# Fitting a nanobody to a bacterial hydroxylase-domain protein

This site mixes greasy side chains with polar groups, so a binder has to cover the former without depriving the latter of hydrogen-bond partners. The target is a bacterial protein containing an aspartyl/asparaginyl/proline hydroxylase domain, and the binder is a 122-residue nanobody. All structures and outcomes are computed, not measured, with each effect judged by comparing predicted interfaces.

Target sequence: MQRNIVEYENSEQNDSPNLFMFVHLFYSNAIVTPHDGKELWGIGHPCSPHFGKMLPILQKLDIKSLIRVKANLYPYSGETLHEHGMHTDYEFPHYAALLSLNTCDGYTKLEDCTKVESIANRVVIFDASLKHCSTTTTSDFARINININYL

Starting nanobody: QVQLQESGGGLVQAGGSLRLSCAKSGRTDDILLLGWFRQAPGKEREFVAAILWSEELTNYADSVKGRFTILRDKGMNTAYLQMNSLEPEDTAVYYCAAMVLEPENGTFKSFWGQGTQVTVSS

The two are predicted to dock like this:
């Protein structure tokens, strides 16, 4: 797994030292321009030599148009489980399939405040244009999942 | 079957040093994270240090930063926790743990050692 460090940039992700995560990007439908660094929508492409490992789950989801595939790792946060800020993945209507890679006390909180626990091999599918958030974990070294954004 | 062999605990005076080790049985290419938690009497278990096995990326609890160092030896499938400048509040049972790939479905499961006592006297 290649490491990518992503810091939160919106107002929902505050400066708490316990609210960081590691990411690995497998597939992206965005191009960052050299002029201003903004993401632009383009033709989707694999951006990891490990993308092929995602094909079995992608085939099971019957995806018509793939936007992004990203692994997330949320480190242990001490005695208190922390919720990251509520956010949308993209503003246009689309789905996320979130595959949990380990069982822990963390969860995904959806717009209606439903909490979906992290259970290894569980997939939760939701409208990712609606606000949602992830949590850290207090029961293991990390909470690990794969987020698949698609149409 | 994953087993974690721990060693290196004991009694030491304040200001002293100890090195813990944790060796994982079985495959050498299935560890995602390996590290230590500790539990003092009457307290909840707390994180100490962990290493991301493939990248040698480390994370430490604030209370041990600068004093403890986690190291790995991929060839021996072993991690070490070098504990320097020990203080009486470091007294605890130290548990090695590893997050390990489950090959059947590509998920991870954590395994825990039996723990080793570290006692730091004044």
């Amino acid at each position: 797994m290649q490491r990518n460090i992503v810091e939160y940039e919106n107002s929902e992700q505050n400066d708490s030292p316990n609210l960081f995560m590691f990411v690995h990007l497998f597939y992206s439908n965005a191009i960052v321009t050299p002029h201003d660094g903004k993401e632009l929508w383009g033709i989707g492409h694999p951006c990891s030599p490990h993308f092929g490992k995602m094909l079995p789950i992608l085939q099971k989801l019957d995806i018509k148009s793939l936007i992004r595939v990203k692994a997330n790792l949320y480190p242990y946060s001490g005695e208190t489980l922390h919720e990251h800020g509520m956010h949308t993945d993209y503003e246009f209507p689309h789905y996320a399939a979130l595959l949990s890679l380990n069982t822990c006390d963390g969860y995904t909180k959806l717009e209606d405040c439903t909490k979906v626990e992290s259970i290894a091999n569980r997939v939760v599918i939701f409208d990712a244009s609606l606000k949602h958030c992830s949590t850290t974990t207090t029961s293991d070294f990390a909470r690990i999942n794969i987020n698949i954004n698609y149409l | 079957q994953v087993q974690l062999q721990e060693s290196g605990g004991g009694l030491v005076q304040a200001g002293g040093s100890l090195r813990l080790s944790c060796a994982k049985s079985g495959r050498t290419d299935d560890i995602l994270l390996l590290g230590w938690f500790r539990q003092a009497p009457g307290k909840e278990r707390e994180f100490v240090a962990a290493i991301l096995w493939s990248e040698e990326l480390t994370n430490y609890a604030d209370s041990v930063k600068g004093r403890f160092t986690i190291l790995r030896d991929k060839g021996m499938n072993t991690a070490y926790l070098q504990m320097n400048s020990l203080e009486p509040e470091d007294t605890a049972v130290y548990y090695c743990a590893a997050m390990v790939l489950e090959p059947e479905n590509g998920t991870f499961k954590s395994f825990w050692g039996q723990g080793t006592q570290v006692t730091v006297s004044s």

Numbering is sequential along each chain, without an antibody scheme. At the start, binder Leu33, Phe37, Phe47, Ala50, Ala97 and Met99 surround the target's loop residue Phe141, while the binder's CDR3 loop reaches target Leu101, Asp140 and Ile144. Every replacement is in the binder, and each mutant is compared with the baseline, the best design so far.

## L101F

The binder's own Leu101, in CDR3, has no steady contact with the target. With L101F, the predicted association is on par with the baseline. The ring finds no lasting partner either, which probably explains the indifference, and leucine stays.

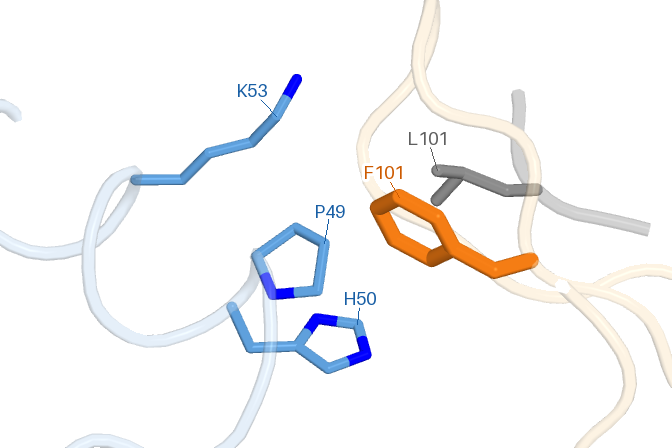
L101F near target Pro49, His50 and Lys53, with the old side chain gray, the new one orange and target residues blue. Dashes in these pictures mark polar contacts in a single prediction; some don't hold up in repeat predictions, and the text doesn't count them.

## L32I and S110Q

Binder Leu32 in CDR1 rests on target Ile144, and Ser110 in CDR3 hydrogen-bonds to target Asp140. For the double mutant, predicted affinity falls sharply. The model cannot place it reliably. Altered branching at 32 or a longer side chain at 110 could be responsible, and neither is kept.

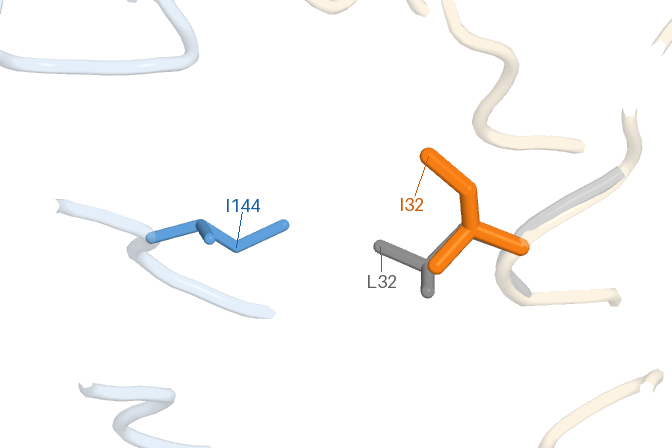
L32I beside target Ile144, with the mutant laid onto the baseline's pose.

## T107G and F108Y

In CDR3, Thr107 lies against target Leu101 and Ala120. Phe108 touches target Leu101 and Ile144 and makes a backbone-to-backbone hydrogen bond with that leucine. Of the two designs, the better predicted binder is the baseline.

Tyr108 preserves the phenylalanine's contacts, but Gly107 only grazes the target. The pose shifts, and binder Ala50 leaves target Phe141. Lost packing at 107 is a plausible cause, though the replacements are not separated here.

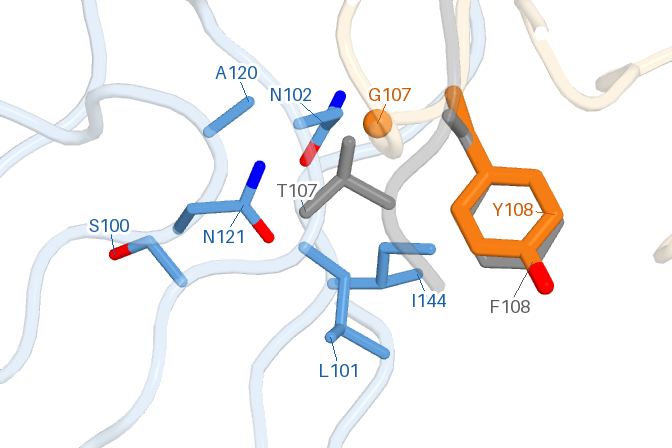
T107G and F108Y with target Leu101, Ala120, Asn121 and Ile144.

## G35S

Gly35 in CDR1 just brushes target Phe141. Once G35S is made, the binder is expected to grip far more loosely than the baseline. No dependable pose emerges. Glycine may leave room for the target's ring that even serine would take away.

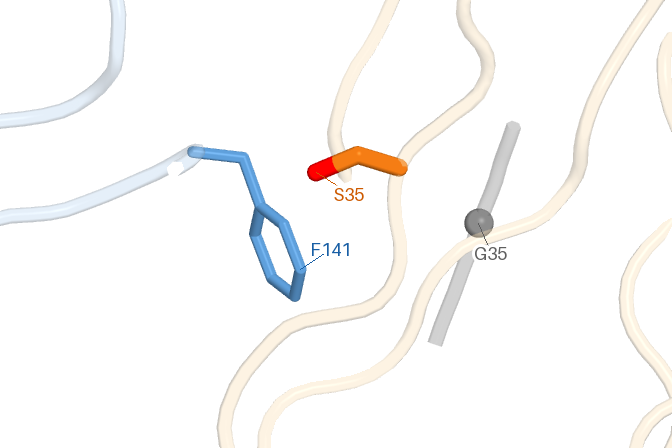
G35S beside target Phe141.

## S110T

Binder Ser110 offers its hydroxyl to target Asp140. Against the target, the S110T form is predicted to perform better than the baseline. Threonine keeps the hydrogen bond and also packs against target Phe141, so its extra methyl group probably adds burial at little cost. Elsewhere, binder Leu32 gains target Leu73 and Met99 loses Phe141. This mutant becomes the baseline.

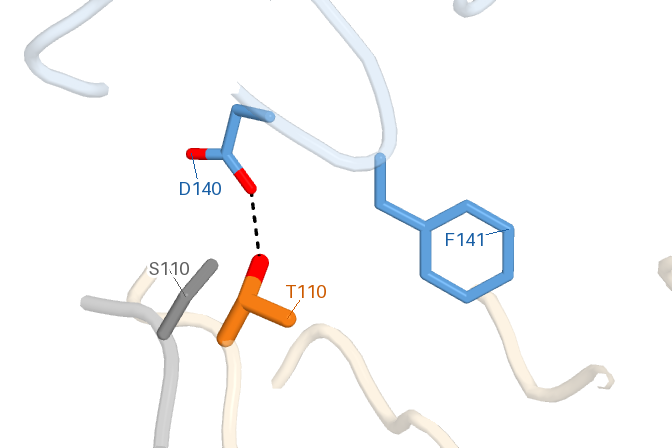
S110T with target Asp140 and Phe141.

## L57P

Leu57 in CDR2 makes no persistent target contact. For the binder carrying L57P, the modelled association is disfavored relative to the baseline. Proline does reach target Phe22, but binder Leu32 loses target Leu73 and Met99 loses target Asn102. Proline's backbone constraint may cost more than its new contact returns, and leucine stays.

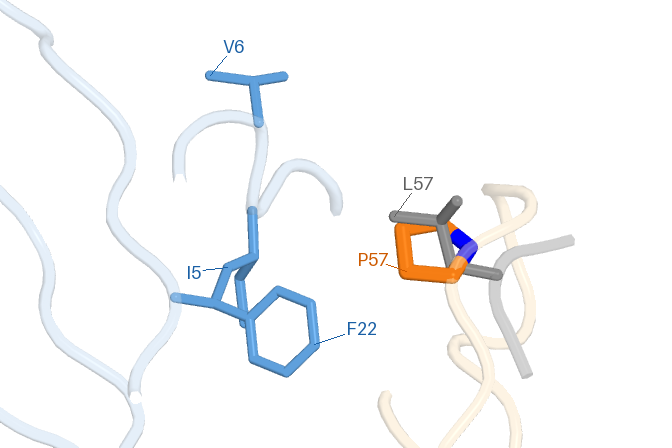
L57P near target Ile5, Val6 and Phe22.

## T107N and F108L

Binder Thr107 covers target Leu101 and Ala120, while Phe108 meets Ile144 and both packs and hydrogen-bonds with Leu101. For this mutant, computed affinity falls far below the baseline's.

Leu108 retains the same partners and backbone bond, whereas Asn107 makes only glancing contact. A more polar residue at 107 and a smaller one at 108 may together cover this nonpolar patch poorly, but their shares are unknown.

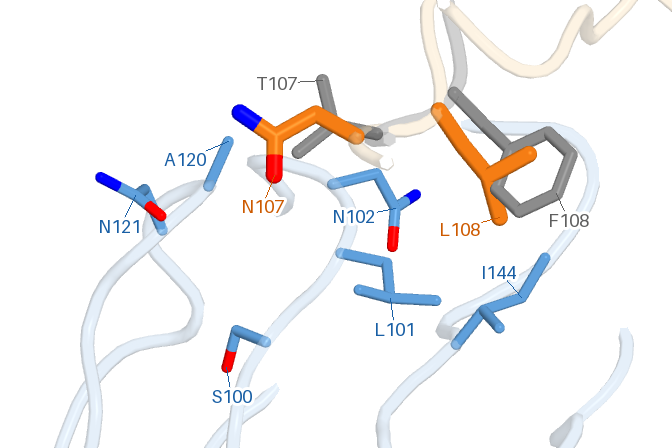
T107N and F108L with target Leu101, Ala120, Asn121 and Ile144.

## L57S and T107N

Binder Leu57 has no regular partner, and Thr107 sits on target Leu101 and Ala120. Between this mutant and the baseline, the prediction prefers the baseline. Ser57 skims target Phe22, and Asn107 this time keeps threonine's partners. The contacts do not explain the loss, although every mutant so far that removes Thr107 fares worse.

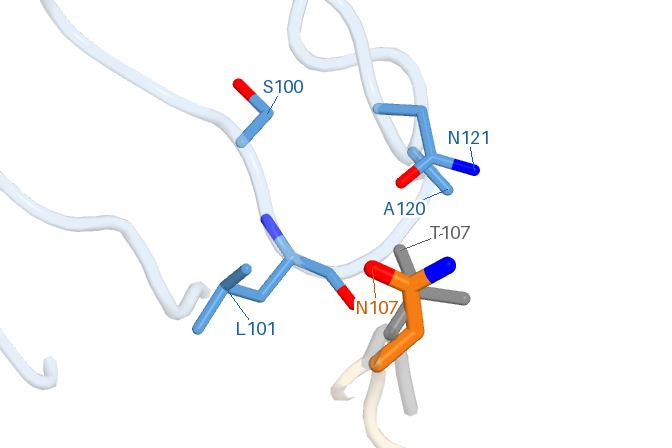
T107N with target Ser100, Leu101, Ala120 and Asn121.

## L32F and F108W

Binder Leu32 touches target Leu73 and Ile144. Phe108 shares Ile144 and holds target Leu101 through packing and its backbone bond. With both replacements made, the predicted grip is much looser than the baseline's. The binding arrangement is too uncertain to interpret. Enlarging two residues that meet the same isoleucine may overcrowd it, though either alone could be the cause.

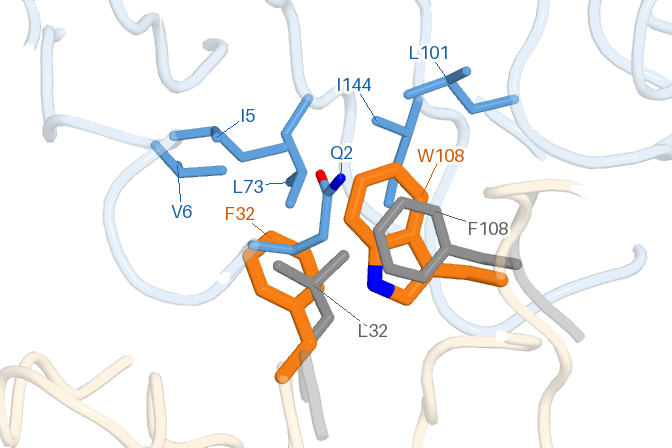
L32F and F108W near target Leu73, Leu101 and Ile144.

## L52F

Leu52 in CDR2 only just reaches Leu73 on a target strand. The L52F form is predicted to outperform the baseline.

Phe52 packs properly against Leu73, suggesting that the larger ring closes a hydrophobic gap. The pose also shifts: framework Phe37 gains target Ser139 and Asp140, while binder Leu32 loses Leu73 and Ile144. The benefit may therefore come partly from reseating the whole binder. L52F joins S110T in the baseline.

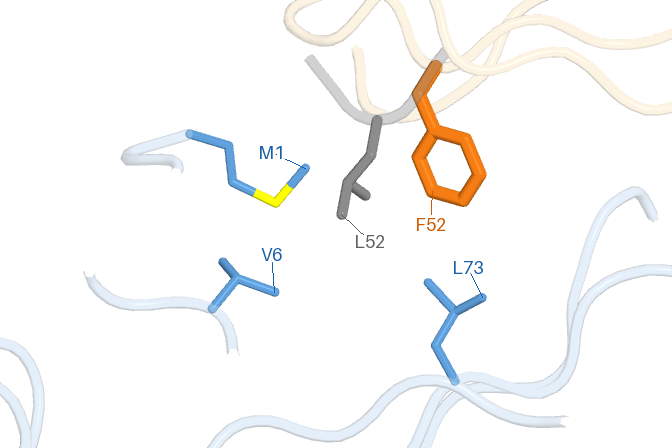
L52F with target Met1, Val6 and Leu73.

## L101F on the current baseline

In the shifted pose, binder Leu101 still lacks a steady partner. With L101F, the computed association is again level with the baseline. The ring merely brushes target Met1, apparently too little to matter, and the baseline is unchanged.

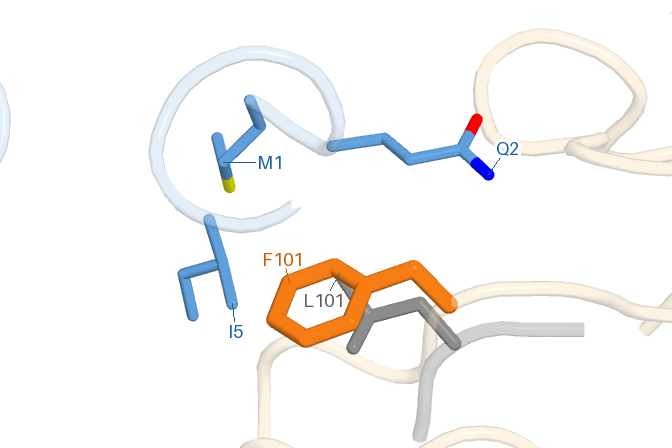
L101F near target Met1, Gln2 and Ile5.

## L101F and G106F

In CDR3, binder Leu101 has no stable contact, and Gly106 lightly touches the target's Leu101. For this mutant, predicted affinity rises above the baseline's.

Binder Phe101 remains unengaged. Phe106, however, nestles among target Met54 and Ile57 on a helix, Leu99 and Ile146 on strands, and Leu101 in a loop. Such a hydrophobic pocket suits an aromatic ring, and glycine has no side chain to fill it. Since L101F alone is neutral on the same baseline, G106F most likely supplies the gain. Both replacements are carried forward.

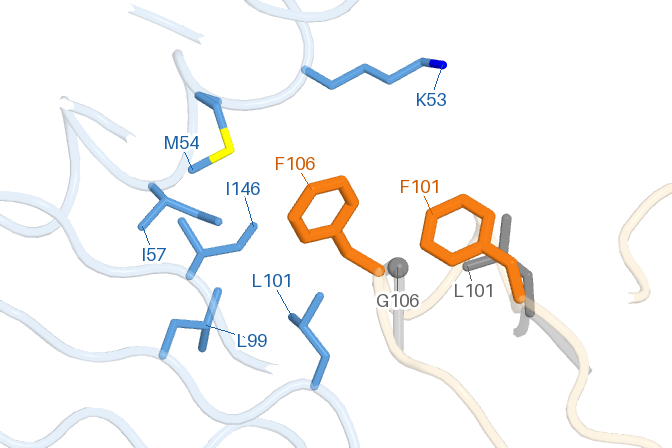
G106F and L101F with target Met54, Ile57, Leu99, Leu101 and Ile146.

## L34E

Leu34 in CDR1 has marginal contact with target Phe141. Neither the L34E mutant nor the baseline is the better predicted binder. Glutamate is equally peripheral, though binder Met99 loses target Asp140. This side chain seems to contribute little to the interface, which says nothing about whether the nanobody's fold tolerates a charge here. Leucine stays.

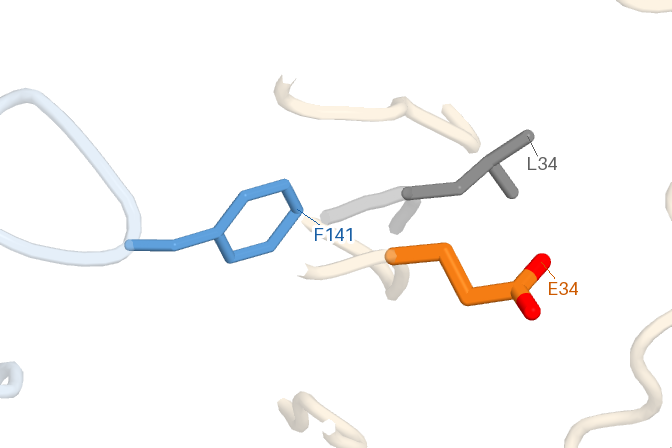
L34E near target Phe141.

## S54Q and L57I

In CDR2, Ser54 has no consistent partner, while Leu57 now rests on target Phe22. Once both are replaced, the binder is expected to grip about as tightly as the baseline. Neither Gln54 nor Ile57 holds a steady contact, suggesting that the leucine's contact with Phe22 is dispensable. The pair is not adopted.

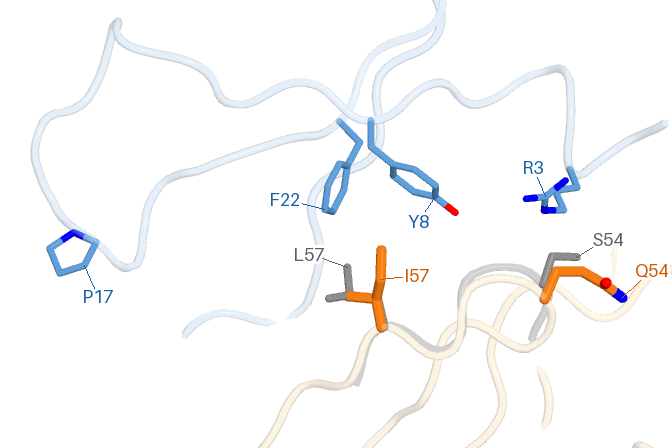
S54Q and L57I near target Arg3, Tyr8, Pro17 and Phe22.

## G35R

Binder Gly35 sits at the edge of contact with target Phe141. The G35R form is predicted to perform far worse than the baseline. As with serine, the model finds no trustworthy placement. Similar results for a small neutral side chain and a long charged one suggest a lack of space, or a backbone that needs glycine.

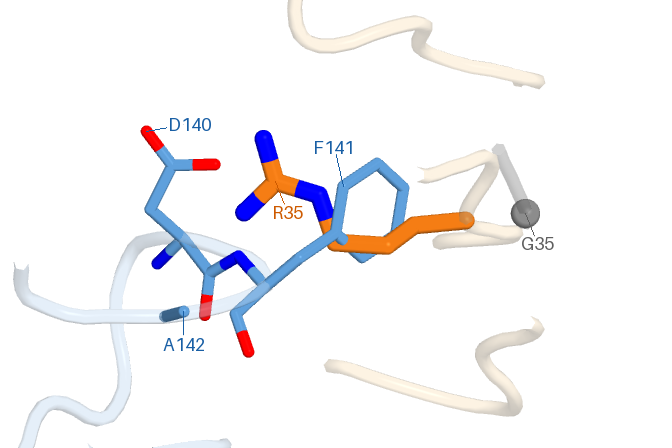
G35R with target Asp140, Phe141 and Ala142, with the mutant laid onto the baseline's pose.

## S54Q

Binder Ser54, which has no lasting target contact, is now replaced alone. With S54Q, the predicted association matches the baseline's. Gln54 hydrogen-bonds to target Arg3, while binder Glu46 comes close to the like-charged target Glu79. These effects may cancel, or the bond may offer little over hydrogen bonding to water. Serine stays.

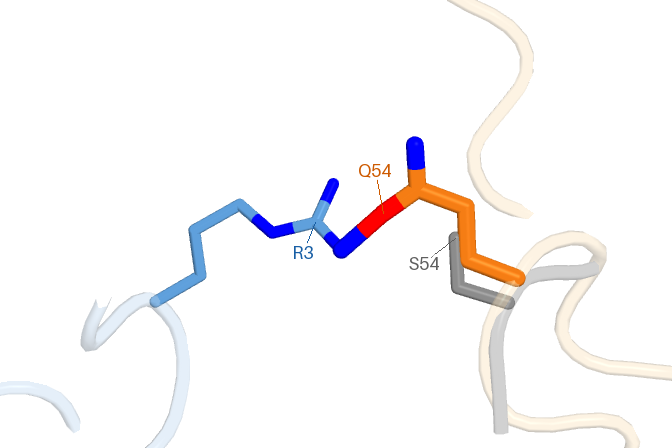
S54Q beside target Arg3.

## F106N

Binder Phe106 occupies the pocket formed by target Met54, Ile57, Leu99, Leu101 and Ile146. For the F106N mutant, modelled affinity falls relative to the baseline. Asparagine keeps only a faint contact with target Leu101, much as glycine does. This single replacement supports the inference that the pocket rewards nonpolar bulk, and phenylalanine stays.

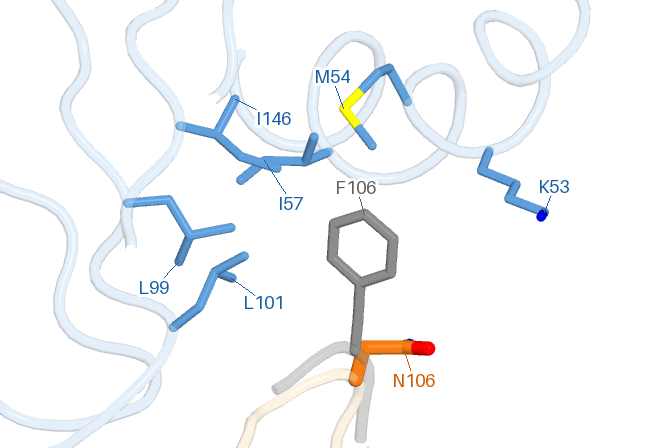
F106N with target Met54, Ile57, Leu99, Leu101 and Ile146.

## L57I and F108Y

Binder Leu57 lies on target Phe22, and Phe108 contacts target Ile144 and Leu101, with its backbone bond to the latter. Of this mutant and the baseline, neither is predicted to bind better.

Ile57 loses Phe22, while Tyr108 keeps the packing and the bond. Tyrosine thus seems tolerated, which points toward T107G in the earlier pairing, although the background differs. The baseline stands.

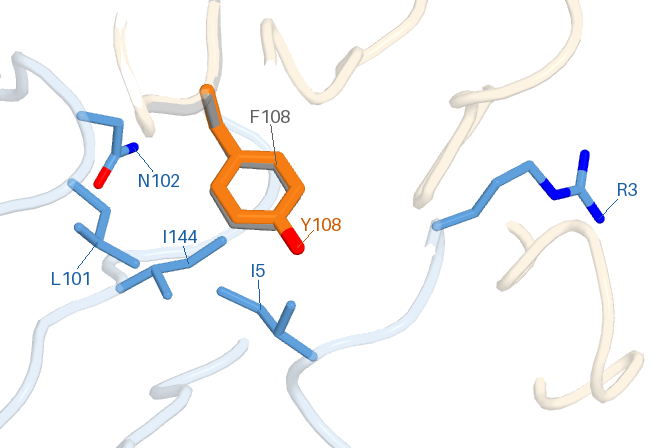
F108Y with target Leu101, Asn102 and Ile144.

## The resulting design

The best design carries L52F, L101F, G106F and S110T. It is predicted to bind far better than the starting nanobody, with a confidently modelled interface.

Final sequence: QVQLQESGGGLVQAGGSLRLSCAKSGRTDDILLLGWFRQAPGKEREFVAAIFWSEELTNYADSVKGRFTILRDKGMNTAYLQMNSLEPEDTAVYYCAAMVFEPENFTFKTFWGQGTQVTVSS

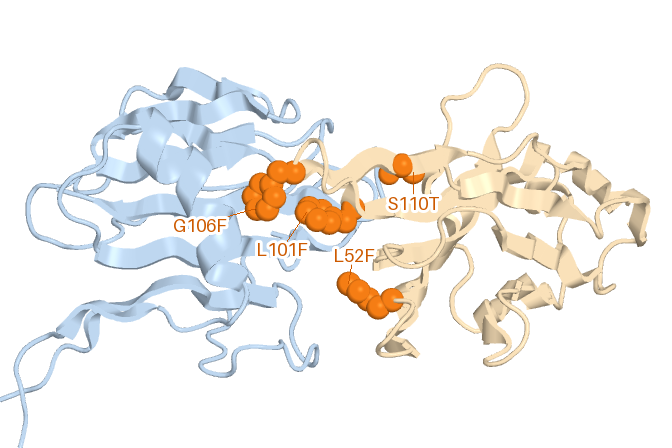
The whole final complex, with the target pale blue, the binder pale orange and side chains that differ from the start as orange spheres.

## What this target wants from a binder

The predictions favor a nonpolar enclosure for target Phe141, built from binder Leu33, Phe37, Phe47, Ala50 and Ala97, with glycine left at 35. Beside it, position 110 does best with threonine, whose small side chain hydrogen-bonds to target Asp140.

They also favor phenylalanine where there is hydrophobic surface within reach: at 52 against target Phe22 and Leu73, and at 106 in the pocket of Met54, Ile57, Leu99, Leu101 and Ile146. Binder Thr107 and a phenylalanine, or possibly tyrosine, at 108 cover target Leu101, Ala120 and Ile144, with the backbone of 108 bonded to Leu101. The replacements tried at binder positions 34, 54 and 101 make little predicted difference.

The models argue against serine or arginine at 35, proline at 57 and asparagine at 106. Replacing Thr107, changing Leu32, or placing leucine or tryptophan at 108 or glutamine at 110 also looks unfavorable, though that evidence comes only from paired replacements.